The target was a type II toxin-antitoxin system VapC family toxin from Candidatus Woesearchaeota archaeon.

Target sequence: MVNYFFDSYALIEIINGNENYKGYTKSKVIITKINLIECYNSWISEMGEEKADYYFSFFKPCCIEILDKDIKDGVKFRIHLKSKNKKINPSYIDCIGYVISLRLNIKFLTGDNAFKDLPNVEFVK

Starting minibinder sequence: MSEIEKEIYEAIEEWPEEYREKLKKIFEKLKEKGPGEEFLQVMLSQLEYFSEGQVKELIESLEEALK

The predicted pose of the binder on its target:
């Protein structure tokens, strides 16, 4: 069974019914609490606080612990990415998710073009 | 009853008795409150991956949010 780290965009698109993601929800959803920052921002803006709270409550158990190393590696990785391409501005949250996916040896499921050509990425848009 | 509702009830019945009635009540309230079928389908697909501790946390969080 292939597991994925779901970036925040993937969760948002799944809730919005993007059919390109349907097969991926059969795999275990793995995220962190900081992914819920971006998700909650989108959910509350588009669907209101009541529904946003339902989504938050459901995905909270899908969260794994963020290690100190994940934060440090994610920040360093973001600096590296930006040094190689001045046109991109990947979020800290996505960079932390990506380095966690490498640590866990699972693919990073994302629709963000900043990650499209990186190793260990399952790109879906 | 729609096909997705039948699938949800069947999945809930596979859980230990302690959690079945609470999950059924939560599902019925979520259906009434109107989160889309996409969310209910994701809920169905993910329940099998949850540990007992995660299901307890889920039930507690959703019961609070549904008050």
């Amino acid at each position: 069974m292939v597991n994925y780290f779901f970036d925040s965009y993937a969760l948002i698109e799944i809730i919005n019914g993007n059919e390109n993601y349907k097969g991926y929800t059969k795999s275990k959803v793995i995220i962190t609490k900081i992914n819920l920052i971006e998700c909650y921002n989108s959910w509350i803006s588009e669907m209101g606080e009541e529904k946003a709270d339902y989504y938050f409550s459901f995905f909270k158990p899908c969260c794994i612990e963020i290690l100190d190393k994940d934060i440090k590696d994610g920040v360093k990785f973001r600096i590296h990415l930006k040094s190689k391409n001045k046109k991109i501005n990947p979020s800290y949250i996505d960079c932390i998710g990506y380095v966690i996916s490498l640590r866990l040896n699972i693919k990073f499921l994302t629709g963000d073009n900043a990650f499209k050509d990186l190793p260990n990425v399952e790109f879906v848009k | 009853m729609s096909e997705i509702e039948k699938e949800i009830y069947e999945a809930i019945e596979e859980w230990p008795e302690e959690y079945r009635e609470k999950l059924k009540k939560i599902f019925e309230k979520l259906k009434e409150k109107g989160p889309g079928e996409e969310f209910l389908q994701v809920m169905l697909s993910q329940l099998e991956y949850f540990s007992e501790g995660q299901v307890k946390e889920l039930i507690e969080s959703l019961e609070e949010a549904l008050k």

All structures and binding outcomes described here were predicted by computation rather than measured.

## Variant 1: Q46G

Binder Q46, in helix 3, hydrogen-bonded to the backbone of target T25, S27 and V29 and lay against V29 and F58. With Q46G, the predicted grip was far looser than that of the starting design, which remained the reference. No reliable complex emerged, probably because glycine had no side chain to supply those bonds.

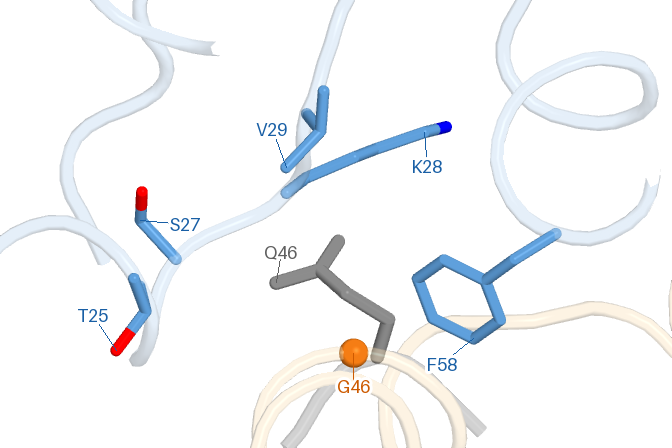
Q46G is shown near target T25, S27, V29 and F58, with the old side chain gray, the new residue orange and the target's residues blue. Throughout, dashed lines are the polar contacts of just the one model drawn; some don't hold up in repeat predictions, and the text doesn't count them.

## Variant 2: F50L

F50L replaced a binder loop ring that rested on target F58, P61 and C62. In the prediction, the edit appeared to compromise binding. Leucine only grazed P61, suggesting that it was too small to cover this hydrophobic patch.

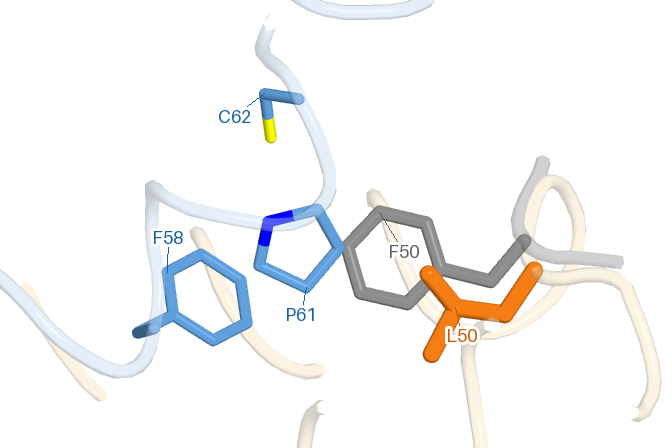
F50L is shown with target F58, P61 and C62.

## Variant 3: Y49W

Y49W enlarged a helix 3 residue that touched target S27 and K28 and hydrogen-bonded to the K26 backbone. Predicted binding worsened. Tryptophan contacted target M1 and K28 but lost the hydrogen bond, which had probably depended on the tyrosine hydroxyl.

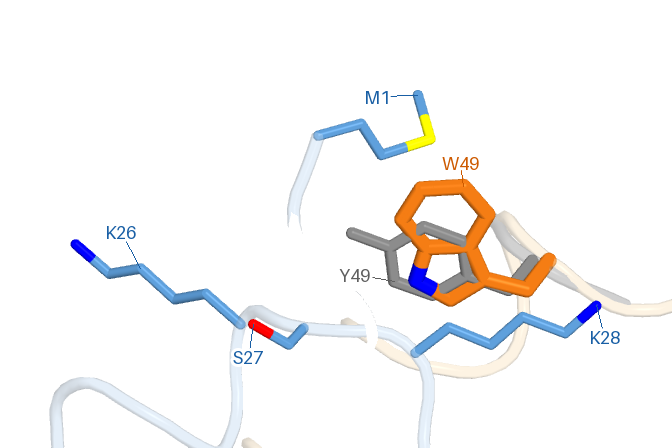
Y49W is shown with target M1, K26, S27 and K28.

## Variant 4: S61D

Binder S61, in helix 4, touched target S57 and hydrogen-bonded to K60. S61D outperformed the reference in computed binding and became the new reference. Aspartate gave up the S57 contact but formed a salt bridge with K60, and this pairing of opposite charges likely explained the gain.

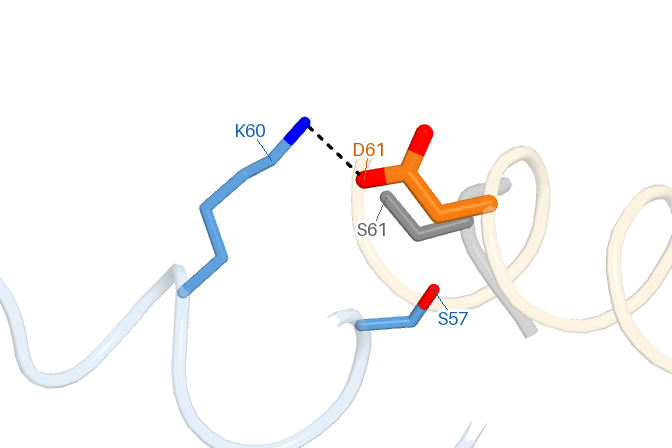
S61D is shown with target S57 and K60.

## Variant 5: Q46Y

Q46Y put a ring in place of the binder amide that bonded to the target backbone at three residues. Modelling suggested that it greatly hindered recognition. Tyrosine lay against target I14, T25, V29, F58 and F59 but hydrogen-bonded only to the Y24 backbone, and binder K33 lost its salt bridge to target E50. Broader packing apparently could not replace glutamine's bonds.

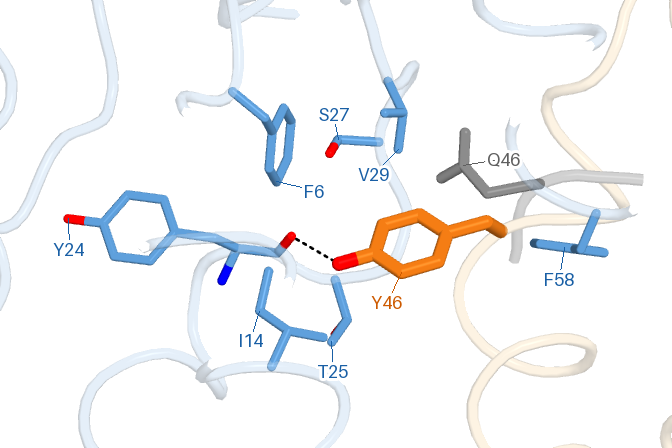
Q46Y is shown with target I14, Y24, T25, S27, V29 and F58.

## Variant 6: L66I

L66I reshaped a helix 4 side chain that leaned on target Y54. The predicted grip was looser than before. Isoleucine still touched Y54, so the local contact did not explain the result. Binder E38, F39 and Q46 each lost a contact, perhaps through a small shift in seating.

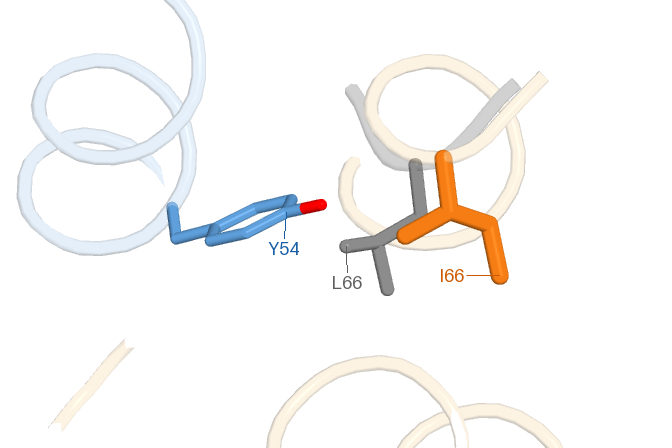
L66I is shown beside target Y54.

## Variant 7: F50R

F50R introduced a charge where the binder's loop covered target F58, P61 and C62. It appeared to compromise computed binding severely, and the binder could not be placed with confidence. Arginine probably suited this nonpolar patch even less than leucine had, since burying a charge is costly.

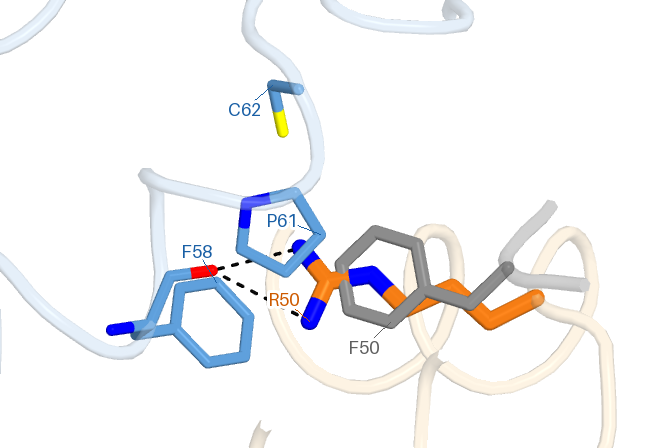
F50R is shown with target F58, P61 and C62.

## Variant 8: E38R

E38R reversed the charge of a residue early in helix 3 that touched target I15 and G17. Predicted binding worsened sharply. Arginine reached target I14 and G17 and formed a salt bridge with E19, but binder Q46 lost its bond to target T25, and binder F39 left target Y54. Accommodating the long side chain may have disturbed more valuable contacts.

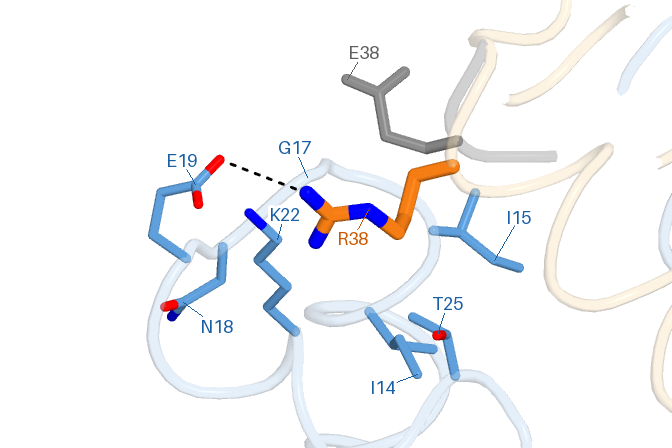
E38R is shown with target I14, I15, G17 and E19.

## Variant 9: G34W, F50V and L62M

In the binder's loops, G34 brushed target K51 and F50 covered target F58, P61 and C62, while L62 in helix 4 met target Y54 and S57. Together, G34W, F50V and L62M fell far below the reference in predicted binding, with no dependable structure. Losing the F50 ring was a plausible cause, although the edits could not be separated.

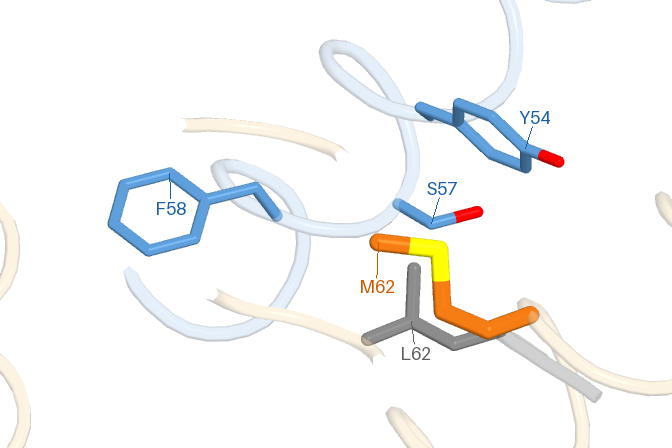
L62M is shown with target Y54, S57 and F58.

## Variant 10: P35L, Q46R and Q54E

Binder loop residue P35 grazed target Y54, Q46 held the target backbone, and Q54 in helix 4 hydrogen-bonded to the backbone of target P61. Modelling suggested that P35L, Q46R and Q54E together greatly hindered recognition. The new contacts were uncertain. Replacing Q46 had been costly before, but the other edits might also have contributed.

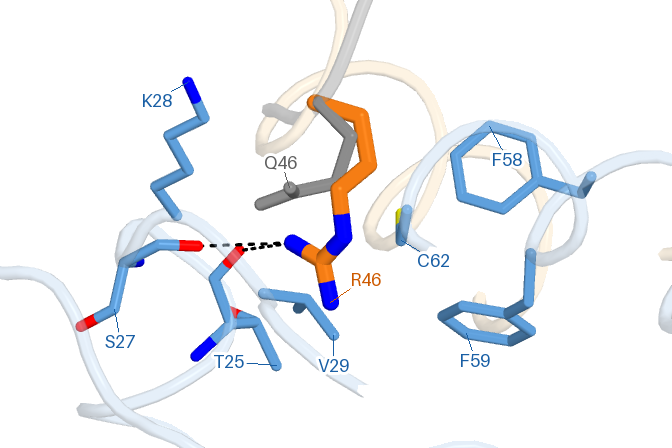
Q46R is shown with target T25, S27, K28, V29 and F58.

## Variant 11: P35V

P35V changed only the loop proline that lightly touched target Y54. The predicted grip was about as tight as before, and the reference was kept. Valine settled against target Y55, while binder F39 shifted from target Y54 to F59 and binder E38 lost its contacts. Gains and losses seemingly balanced.

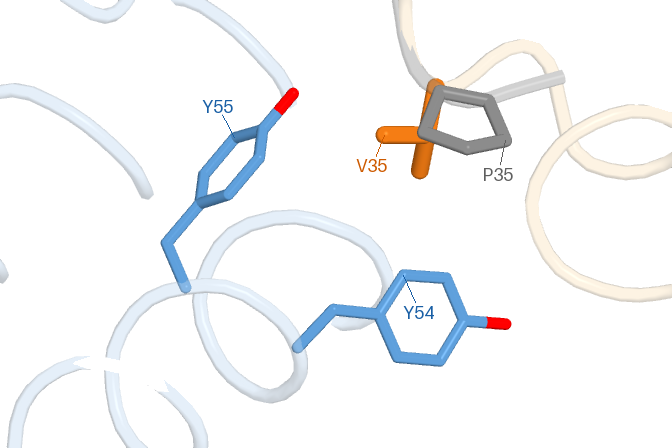
P35V is shown with target Y54 and Y55.

## Variant 12: Q54I

Q54I replaced the binder glutamine that both rested on target P61 and bonded to its backbone. The edit appeared to compromise predicted binding heavily. Isoleucine kept the packing but had no polar group for the hydrogen bond, whose loss was the likely cause, although contacts also shifted elsewhere.

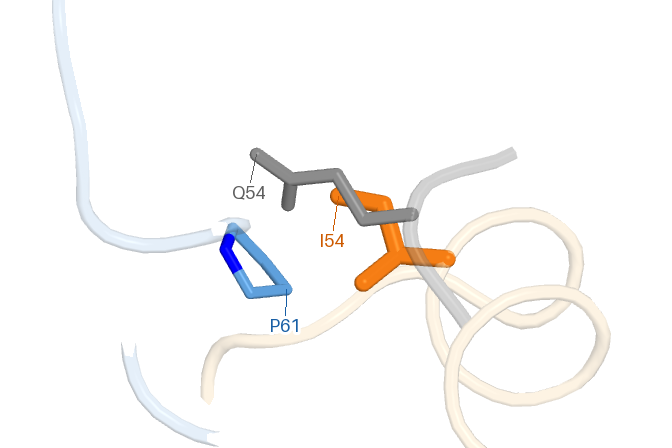
Q54I is shown beside target P61.

## Variant 13: F39Y, S45Y and D61Y

In helix 3, binder F39 sat among target I15, Y54, Y55 and F58, and S45 bonded to the target T25 backbone. Binder D61 paired with target K60. With F39Y, S45Y and D61Y, modelled binding worsened greatly. Y39 kept only target Y55 and F58, Y45 traded its hydrogen bond for packing, and Y61 gained contacts but lost the salt bridge. Any of these losses could have mattered.

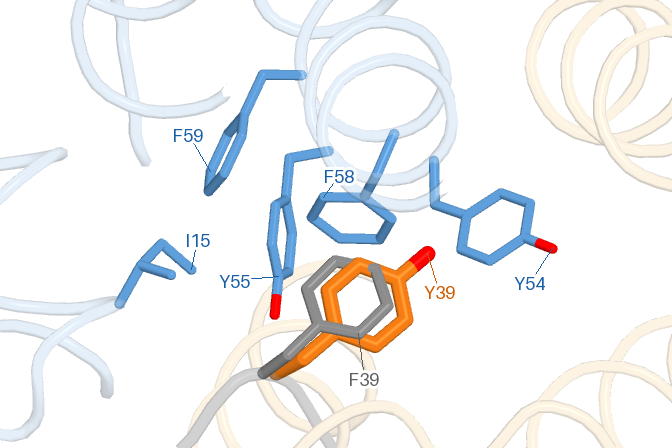
F39Y is shown with target I15, Y54, Y55 and F58.

## Variant 14: E38P

E38P replaced the binder glutamate lying against target I15 and G17. It far outperformed the reference in predicted binding and was carried forward alongside S61D. Proline kept both contacts, and binder G34 and P35 gained backbone hydrogen bonds to target K51 and Y55, respectively. Proline often suits the first turn of a helix, and its rigidity may have steadied the preceding loop.

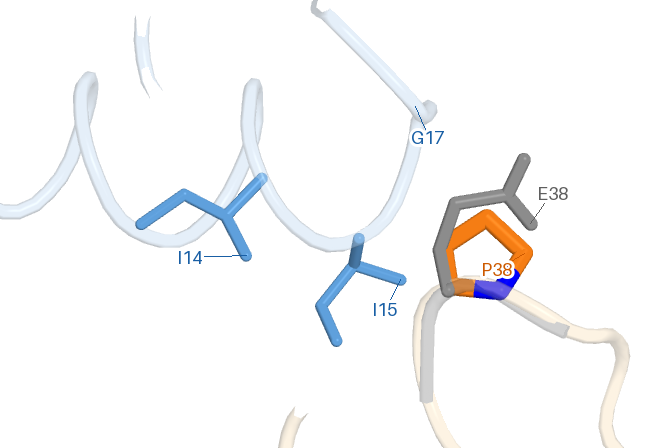
E38P is shown with target I14, I15 and G17.

## Variant 15: F39W, S45L and L66I

Binder F39 nestled among target I15, Y54, Y55 and F58, S45 bonded to target T25, and L66 touched target Y54. Modelling suggested that F39W, S45L and L66I together severely hindered recognition. No credible binding arrangement emerged. Crowding by tryptophan or loss of the serine hydroxyl may have added to the cost seen earlier for L66I alone.

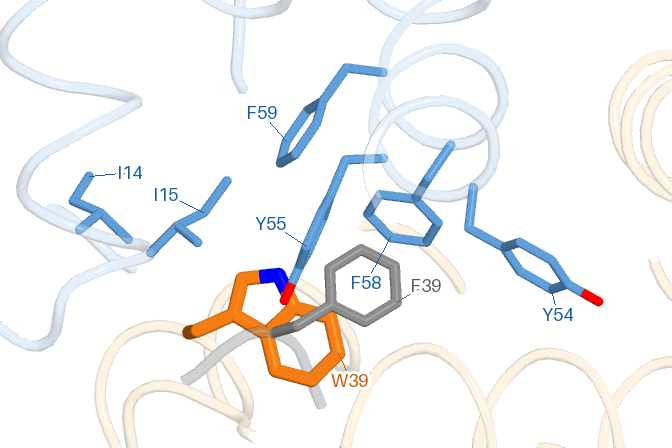
F39W is shown with target I15, Y54, Y55 and F58.

## Variant 16: I26V, Q41K and M43F

Binder I26 in helix 2 and Q41 in helix 3 made no lasting target contact, while M43 in helix 3 touched target F58. With I26V, Q41K and M43F, the predicted grip was tighter, and this variant became the reference. V26 and K41 still lacked consistent contacts, F43 lay against F58, and binder L58 left target P61. Pairing two aromatic rings may have helped, but no variant isolated that edit.

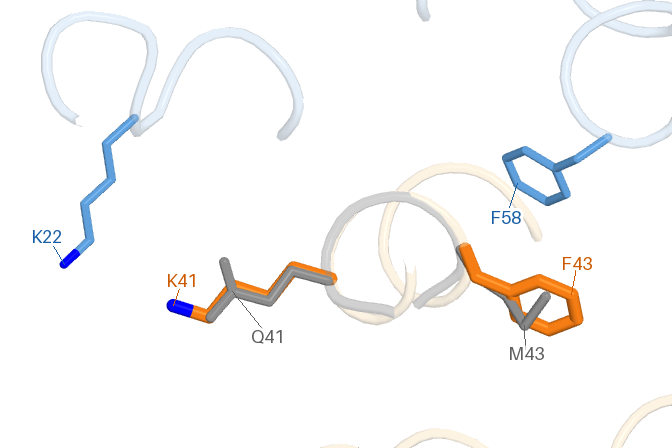
M43F and Q41K are shown with target K22 and F58.

## The resulting design

Variant 16 was the best overall. It carried I26V, E38P, Q41K, M43F and S61D and was predicted to bind far better than the starting design, with a confidently modelled interface.

Final sequence: MSEIEKEIYEAIEEWPEEYREKLKKVFEKLKEKGPGEPFLKVFLSQLEYFSEGQVKELIEDLEEALK

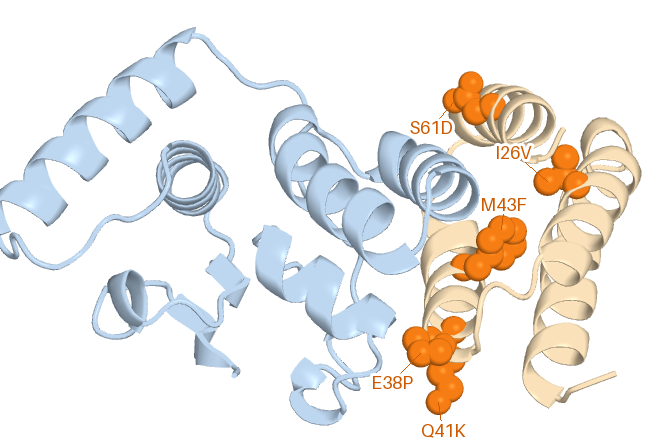
The final complex is shown with the target pale blue, the binder pale orange and the side chains that differ from the start as orange spheres.

The predictions favored a binder that covered target Y54, Y55, F58 and P61 with well-fitted nonpolar side chains: phenylalanine at 50, leucine at 66 and, on the weaker evidence of combined edits, phenylalanine at 39 and 43. Around this core they favored hydrogen bonds to the target backbone from Q46, Q54, Y49 and possibly S45, along with aspartate at 61 opposite target K60 and proline at 38. Binder position 35 tolerated valine. The changes to avoid were arginine at 38 or 50, a smaller side chain at 50, isoleucine at 66, and giving up hydrogen bonds to the target backbone, even in exchange for more packing.